Antibody Fv variants against a putative KH-domain RNA-binding protein

The target was a putative KH-domain RNA-binding protein, possibly ribosomal, from Pseudomonadota: MDTSLKQSLKAKAHHLKPVVLMGAKGLTLPVIEETNVALLAHELIKVKINGIEKSERQIIAIELCKQLHAELIQLIGNTAIIYRENVTD

The starting Fv, with its heavy and light chains each numbered sequentially, was: VH: QVQLVQSGAEVKKPGSSVKVSCKASGYTLSKYGHSWVRQAPGQGLEYLGYINLLAGLINYNDKFKGRVTITADKSTSTAYMELSSLRSEDTAVYYCARLGVVNTRHDKAVWGQGTMVTVSS VL: DVVMTQSPLSLPVTLGQPASISCRSSQSLVDASGDSLLYWFQQRPGQSPRRLIYKASNRDSGVPDRFSGSGSGTDFTLKISRVEAEDVGVYYCMQYVEDFYTFGQGTKLEIK

This is the structural model for those sequences.
Amino acid sequence: MDTSLKQSLKAKAHHLKPVVLMGAKGLTLPVIEETNVALLAHELIKVKINGIEKSERQIIAIELCKQLHAELIQLIGNTAIIYRENVTD
Amino acid sequence: QVQLVQSGAEVKKPGSSVKVSCKASGYTLSKYGHSWVRQAPGQGLEYLGYINLLAGLINYNDKFKGRVTITADKSTSTAYMELSSLRSEDTAVYYCARLGVVNTRHDKAVWGQGTMVTVSS
Amino acid sequence: DVVMTQSPLSLPVTLGQPASISCRSSQSLVDASGDSLLYWFQQRPGQSPRRLIYKASNRDSGVPDRFSGSGSGTDFTLKISRVEAEDVGVYYCMQYVEDFYTFGQGTKLEIK
């Protein structure tokens, strides 16, 4: 991802509310499906990662992005900012 | 406008296999999860499995593990379910569906018309 | 596995009267956001199922407001405030919490 694009996405994400909440059970099928639908609708979203140890939040955010072919823009506290551009079919 | 159209009814002998197709129109099949559900005559709904190509997910109900194969073809916007080693208790209507479990304005629930599979000697 | 139990399994109702269908799960269906991942489907005679209610209480677009869902955690109810002839069919609850979907047994609603 281009560095200038990444910086602009961080700026746009500042005012977003989380649209997906992940609990202690982590990357469940419902969480992955909900995140996929949110990315299809918005491209740039916040995912709140609750009930996961701080040291493991980055690992789980990276795995979510890998699963969904998304970019991890930033992880701030318990909130992951992720992006996936929608490609017209 | 969003639609799932399934292949026609089939009559099969025990021990054979059946492959049911499910063609999506009005949306890109590969972007969403699609489930397979069956209903034996006079019985309730039973989940078989699902596929989401974009998310790289394939999941099967353990009851059918080893007998069910679910695939999808992005270029034809078609999902497939194959059930092998057929028995008389596999006689059912087979549905493909987007169940829309997270539904807001963007994740519509859509069901195919169903495919009757009859297994008889 | 999450077991879904519906009651009653057969529900004869007089036109214009209310109907109530219960669904219980063997495990909590609450996700991290506090939503219950419980869904109601209607199957009219000879038709494919259609979704009525998502996440326990949210009506789908095009579903009449006489349908309402309630409950949280493990106990859920689908209510029809005034049954109409078109409401005849089988009603299923379904969960989607962790592994894969499971359905209740179905409740057959009939006009008596």
């Amino acid at each position: 991802m281009d560095t200038s694009l990444k910086q602009s996405l961080k700026a746009k994400a500042h005012h977003l509310k989380p649209v997906v909440l992940m609990g202690a059970k982590g990357l469940t099928l419902p969480v992955i499906e909900e995140t996929n639908v949110a990315l299809l609708a918005h491209e740039l979203i916040k995912v709140k990662i609750n009930g996961i140890e701080k040291s493991e939040r980055q690992i789980i955010a990276i795995e979510l992005c890998k699963q969904l072919h998304a970019e991890l823009i930033q992880l701030i506290g318990n909130t992951a900012i992720i992006y996936r551009e929608n490609v017209t079919d | 406008q969003v639609q799932l159209v399934q292949s026609g009814a089939e009559v099969k002998k025990p021990g054979s296999s059946v492959k049911v197709s499910c063609k999506a129109s009005g949306y890109t099949l590969s972007k969403y999860g699609h489930s397979w559900v069956r209903q034996a005559p006079g019985q309730g709904l039973e989940y078989l499995g699902y596929i989401n190509l974009l998310a790289g997910l394939i999941n099967y109900n353990d009851k059918f593990k080893g007998r069910v194969t679910i695939t999808a073809d992005k270029s034809t916007s078609t999902a497939y379910m194959e059930l092998s080693s057929l028995r008389s208790e596999d006689t059912a209507v087979y549905y493909c569906a987007r169940l829309g479990v997270v539904n807001t304005r963007h994740d519509k629930a859509v069901w195919g018309q169903g495919t009757m599979v009859t297994v008889s000697s | 596995d999450v077991v879904m139990t519906q009651s009653p399994l057969s529900l004869p109702v007089t036109l214009g009267q209310p109907a109530s269908i219960s669904c219980r799960s063997s495990q909590s269906l609450v996700d991290a956001s506090g939503d219950s991942l419980l869904y109601w489907f209607q199957q009219r005679p000879g038709q494919s199922p259609r979704r009525l209610i998502y996440k326990a209480s949210n009506r789908d677009s095009g579903v009449p407001d006489r349908f309402s869902g309630s409950g949280s955690g493990t106990d859920f109810t689908l209510k029809i405030s005034r049954v109409e002839a078109e409401d005849v069919g089988v009603y299923y609850c379904m969960q989607y919490v962790e592994d894969f979907y499971t359905f209740g047994q179905g409740t057959k609603l009939e006009i008596k």

All structures and binding effects were predicted by computer, and none was measured.

Given heavy Gly56Met/Asp107Asn, binding was expected to be weaker than at the start. Heavy Gly56 had grazed target Gln67, and heavy Asp107 had rested against target Val37. The mutant could not be placed reliably, so the cause remained unclear.

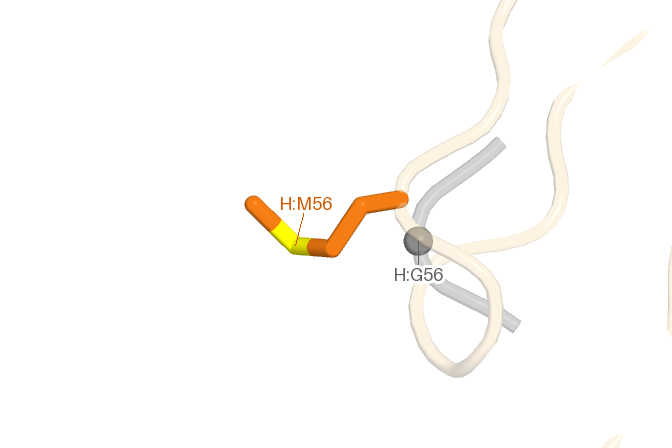
Heavy Gly56Met, with no target residue near enough to draw; close-ups show old side chains in gray, new ones in orange and target residues in blue. Here and below, any dashes link polar atoms that lie close in one sampled model; a bond that most other predictions lack is treated as absent in the text.

Within the binder, heavy Thr28Val/Leu57Ile left predicted affinity about the same. Heavy position 28 gave up a marginal contact with target Asp89. Isoleucine lay against target Leu29 and Ile32 as leucine had, suggesting that this hydrophobic patch accepted either shape.

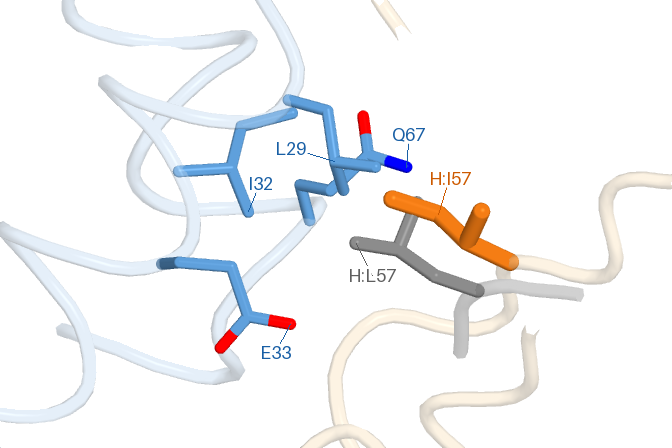
Heavy Leu57Ile with target Leu29, Ile32, Glu33 and Gln67.

Light Asp31Tyr/Ser33Gly, compared with the running best, produced roughly equivalent modelled binding. The tyrosine removed a negative charge near target Glu34, hydrogen-bonded to target Thr28 and met target Val31, while light position 33 still skimmed target Leu21. These contacts looked favorable and did not explain the lack of gain.

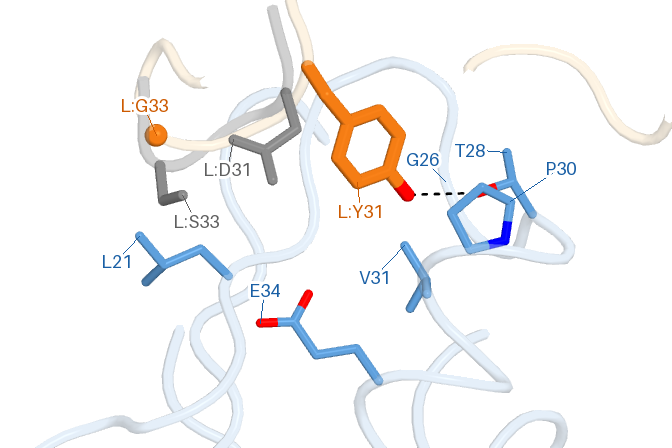
Light Asp31Tyr/Ser33Gly with target Leu21, Gly26, Thr28, Pro30, Val31 and Glu34.

In comparison to the running best, the binder carrying heavy Gly33Tyr/Val102His showed a large loss of predicted affinity. Heavy Gly33 had just reached target Glu33, and heavy Val102 had fitted against target Glu34 and Val37. No dependable complex emerged, perhaps because one or both rings lacked room beside this helix.

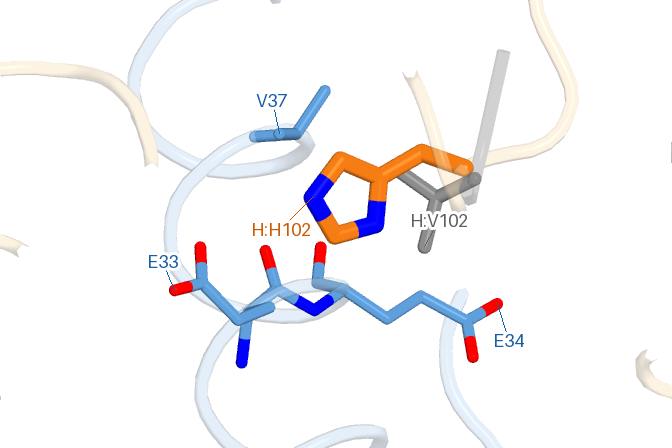
Heavy Val102His laid onto the earlier design's pose, with target Glu33, Glu34 and Val37.

Given heavy Thr28Lys/Val102Asp, binding was expected to diminish. Heavy Thr28 had been peripheral, whereas heavy Val102 had sat against target Glu34 and Val37. An aspartate there might have been repelled by the glutamate, but the mutant's placement was uncertain and neither mutation was tested alone.

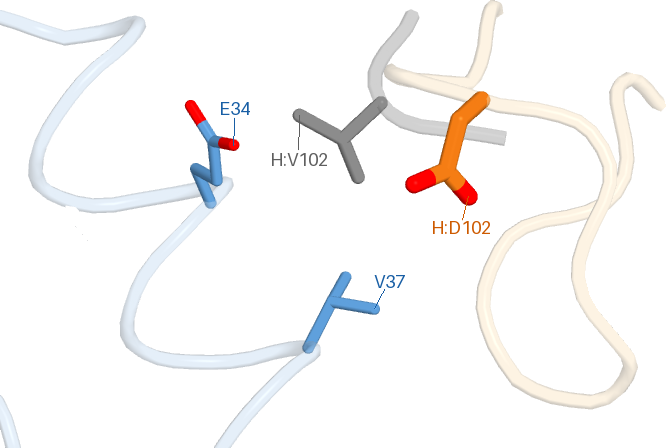
Heavy Val102Asp with target Glu34 and Val37.

The light Ser33Asn/Val97Leu change decreased computed affinity. Light Ser33 had brushed target Leu21, and light Val97 had made faint contact with target Lys25, Thr28 and Pro30. Without a trustworthy mutant structure, these slight contacts did not account for the loss.

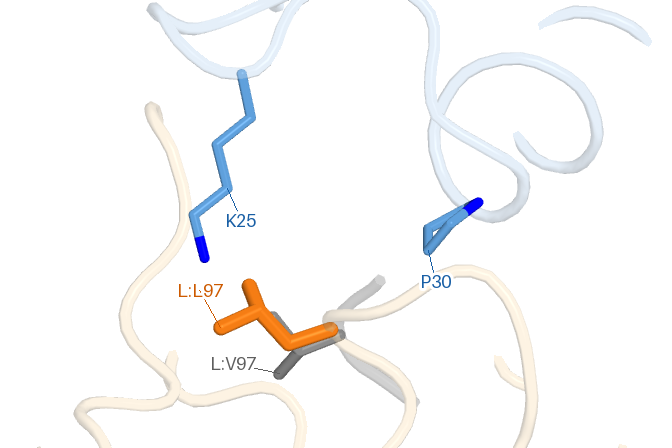
Light Val97Leu with target Lys25 and Pro30.

Heavy Tyr32Trp/Leu54Glu, set against the running best, produced looser predicted binding. Heavy Tyr32 had leaned on target Leu40, while heavy Leu54 had lain against target Arg84 and made a backbone hydrogen bond to target His69. Glutamate could in principle pair with that arginine, but no reliable pose supported the idea.

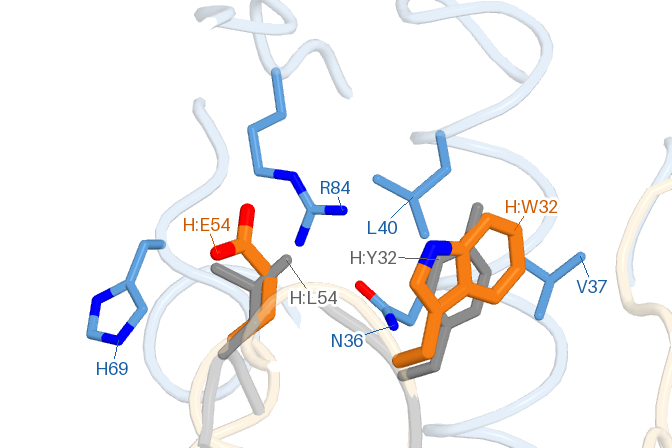
Heavy Tyr32Trp/Leu54Glu with target Asn36, Val37, Leu40, His69 and Arg84.

Relative to the running best, the binder carrying light Ala32Tyr/Tyr96Asn showed a loss of modelled affinity. Light Ala32 had nestled against target Leu21 and Met22, and light Tyr96 had covered target Leu29 and Pro30. The new arrangement was unresolved, leaving crowding at the first site and loss of the ring at the second as possible causes.

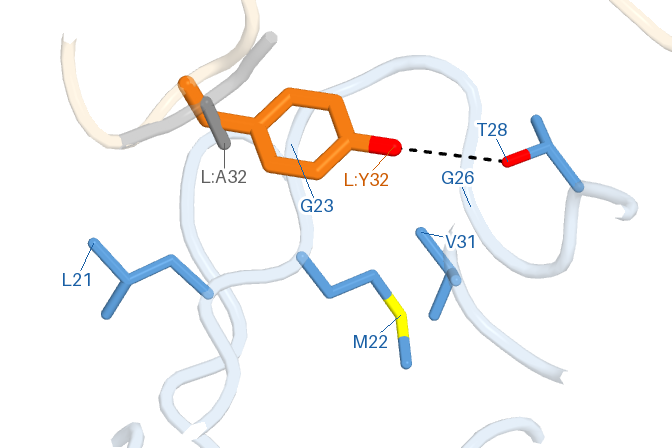
Light Ala32Tyr with target Leu21, Met22, Gly23, Gly26, Thr28 and Val31.

Given light Tyr96Trp/Asp99Tyr, binding was expected to be essentially unaltered. Tryptophan kept the contacts with target Leu29 and Pro30 and added target Glu33, while light position 99 still only grazed target Leu29. Heavy Tyr50 lost its packing against target Leu29, as did light Ala32 against target Leu21, which may have offset any benefit.

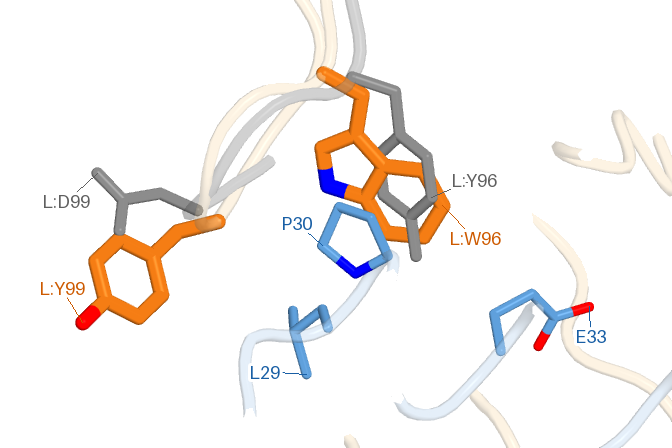
Light Tyr96Trp/Asp99Tyr with target Leu29, Pro30 and Glu33.

Within the binder, heavy Ala55Ser decreased predicted affinity. The alanine had hydrogen-bonded through its backbone to target Gln67. Serine could make the same bond, so its added hydroxyl may have been poorly accommodated, although the mutant gave no firm structure to check.

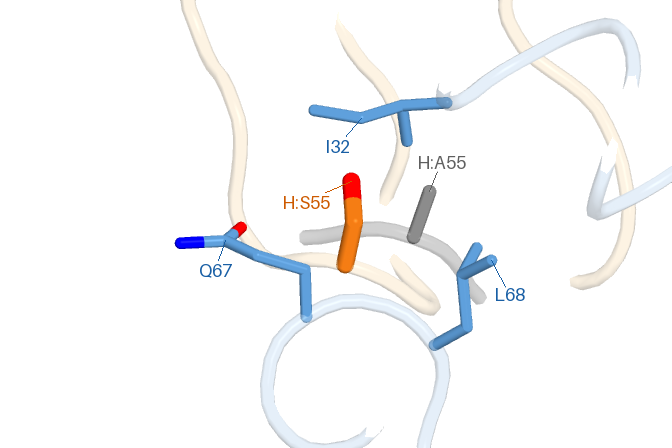
Heavy Ala55Ser with target Ile32, Gln67 and Leu68.

Light Ser33Asn/Glu98Asp, compared with the running best, produced about equivalent computed binding. Asparagine settled more closely against target Leu21, and the shorter aspartate kept the salt bridge to target Lys25 but no longer packed against it. Tolerance of light Ser33Asn here hinted that light Val97Leu had caused the earlier pair's loss.

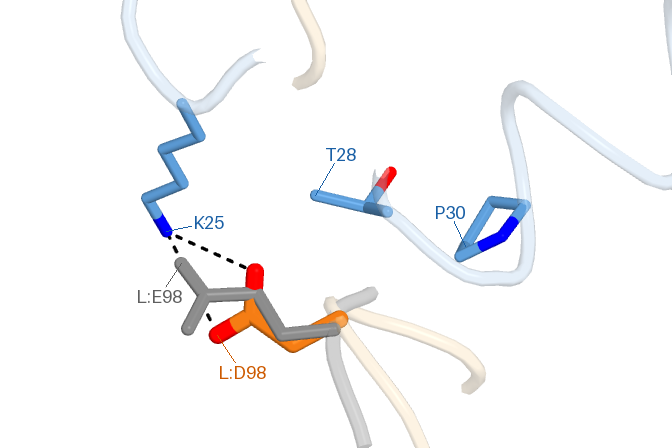
Light Glu98Asp with target Lys25, Thr28 and Pro30.

In comparison to the running best, still the starting Fv, the binder carrying heavy Lys31Leu/light Tyr101Arg showed a gain in predicted affinity, and both mutations were carried forward. Light Tyr101 had made no stable target contact, whereas arginine formed a salt bridge with target Glu33, whose hydrogen-bond partner switched from heavy Asn52 to light Tyr96. Heavy Leu31 kept the backbone bond to target Asn36 and the packing against target Leu40, but lost lysine's bond to the backbone of target Val87. Heavy Leu54 shifted its packing from target Arg84 to His69, and heavy Val102 eased off target Glu34. The new charge pair was a plausible source of the gain, though it was not isolated.

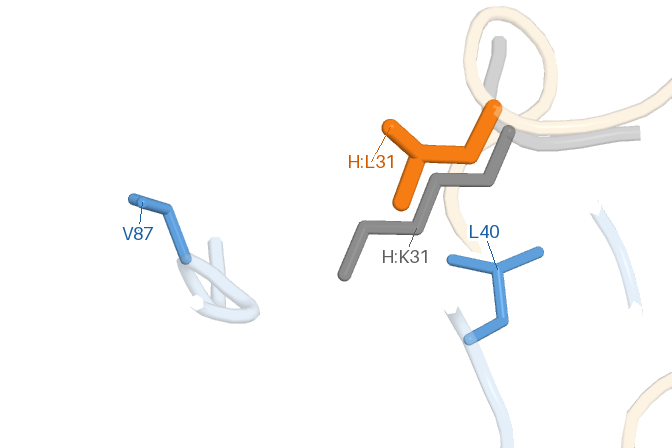
Heavy Lys31Leu with target Leu40 and Val87.

Given heavy Asn52Phe, binding was expected to improve greatly, and this mutant became the running best. The asparagine, no longer bonded to target Glu33, had retained only a glancing contact with target Asn36. Phenylalanine pressed against target Ile32, Asn36 and Leu68, and heavy Ala55 gained packing against target Gln67. The ring probably filled a largely hydrophobic space that the small amide had left open.

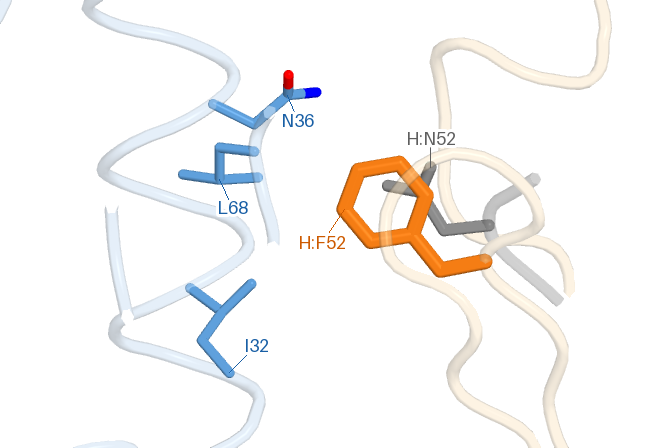
Heavy Asn52Phe with target Ile32, Asn36 and Leu68.

The light Tyr96Glu/Arg101Tyr change decreased modelled affinity. Target Glu33 lost both its salt bridge to light Arg101 and its hydrogen bond to light Tyr96, and now faced another carboxylate. Light Glu96 still met target Pro30 but no longer covered target Leu29, and packing by heavy Ala55 and Leu57 also loosened. Together the mutations appeared to leave target Glu33 in unfavorable surroundings.

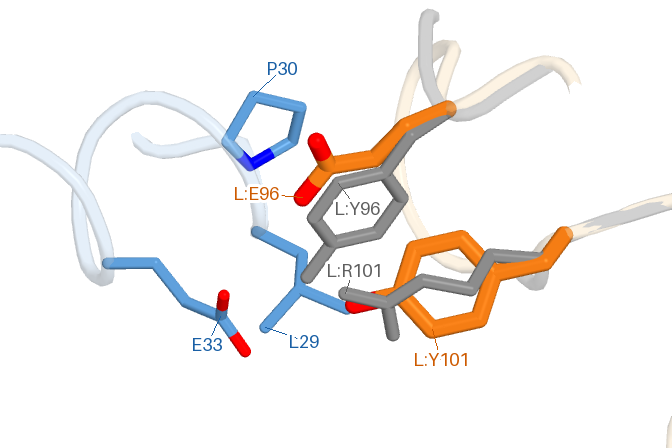
Light Tyr96Glu/Arg101Tyr with target Leu29, Pro30 and Glu33.

Heavy Gly33Asp, compared with the running best, produced far looser predicted binding. The glycine had no persistent target contact, and the mutant could not be positioned with confidence. Repulsion from nearby target Glu33 was plausible, but the mutant containing tyrosine here had also fared very badly, so lack of space may have mattered too.

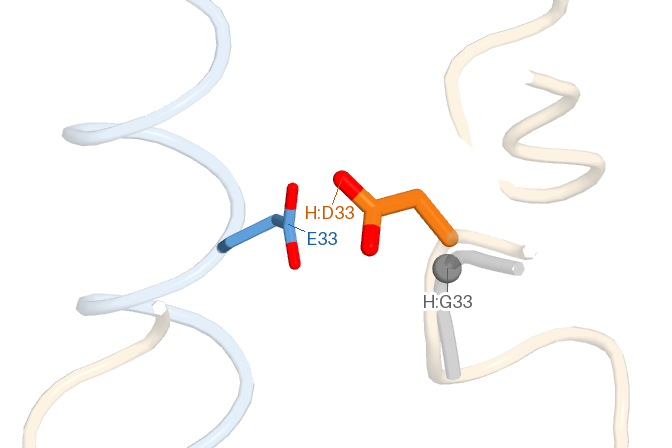
Heavy Gly33Asp laid onto the earlier design's pose, with target Glu33.

Against the running best, the binder carrying heavy Ala55Tyr/Asp107Met showed a large loss of computed affinity. Tyrosine kept contact with target Gln67 and added target Leu29 and Ile32, while methionine kept target Val37 and added target Glu33. However, heavy Phe52 lost its packing against target Ile32 and Leu68, as did heavy Leu57 against target Ile32. The tyrosine may have displaced neighbors that fitted this patch better.

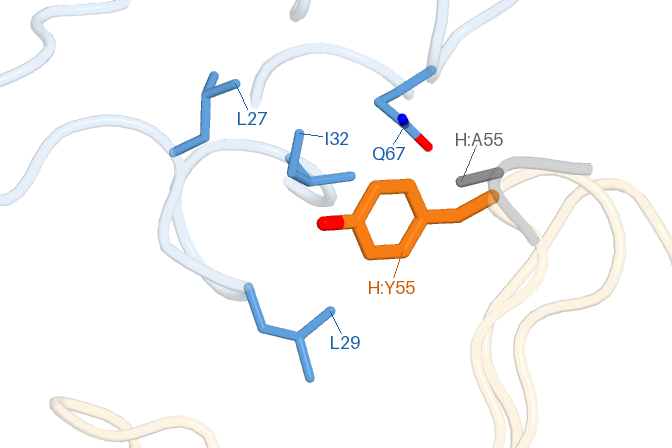
Heavy Ala55Tyr with target Leu27, Leu29, Ile32 and Gln67.

Given heavy Thr28Arg/Leu57Trp, binding was expected to improve, and both mutations were kept. Tryptophan preserved leucine's contacts with target Leu29 and Ile32 and added a hydrogen bond to target Gln67, while heavy Phe52 gained contact with target Glu33. Heavy Arg28 only brushed target Val87 and Asp89, where threonine had by then made no steady contact. The tryptophan seemed the likelier contributor, but the two were not separated.

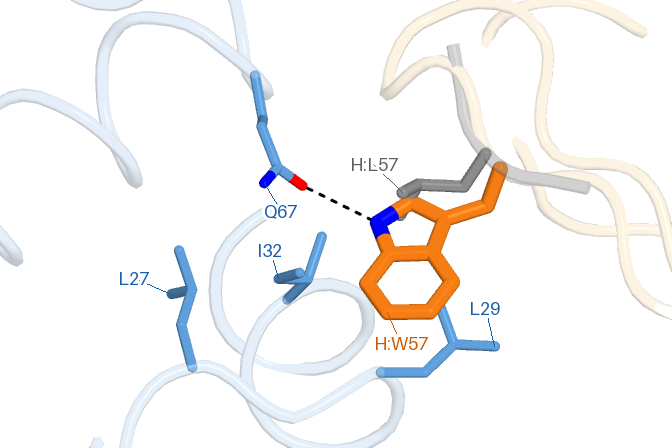
Heavy Leu57Trp with target Leu27, Leu29, Ile32 and Gln67.

The best design overall carried heavy Thr28Arg/Lys31Leu/Asn52Phe/Leu57Trp and light Tyr101Arg. Its interface was modelled with confidence, and it was predicted to bind far better than the starting Fv.

Its sequence was: VH: QVQLVQSGAEVKKPGSSVKVSCKASGYRLSLYGHSWVRQAPGQGLEYLGYIFLLAGWINYNDKFKGRVTITADKSTSTAYMELSSLRSEDTAVYYCARLGVVNTRHDKAVWGQGTMVTVSS VL: DVVMTQSPLSLPVTLGQPASISCRSSQSLVDASGDSLLYWFQQRPGQSPRRLIYKASNRDSGVPDRFSGSGSGTDFTLKISRVEAEDVGVYYCMQYVEDFRTFGQGTKLEIK

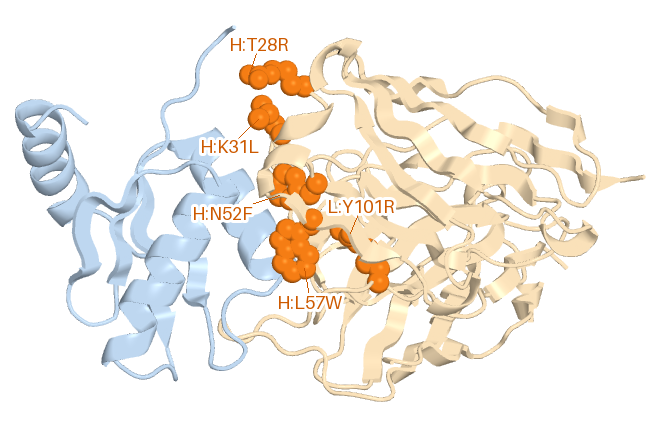
The whole final complex, with the target pale blue, the binder pale orange and side chains that differ from the start as orange spheres.

The predictions favored aromatic packing over target Leu29, Ile32 and Leu68. The clearest preference was for phenylalanine at heavy 52, with a hydrophobic residue at heavy 57, where tryptophan could also bond to target Gln67. Target Glu33 was best served by a positive charge and hydrogen-bond donors, supplied in the final design by light Arg101, light Tyr96 and heavy Tyr50. An aromatic ring at light 96 covered target Leu29 and Pro30, an acid at light 98 paired with target Lys25, and the backbones of heavy 31 and 54 bonded to target Asn36 and His69, respectively.

The predictions also favored keeping glycine at heavy 33 and alanine at heavy 55, and, on weaker evidence from paired mutations, valine at heavy 102. They disfavored new acidic side chains near target Glu33 and Glu34, and bulk that added contacts at the expense of heavy Phe52.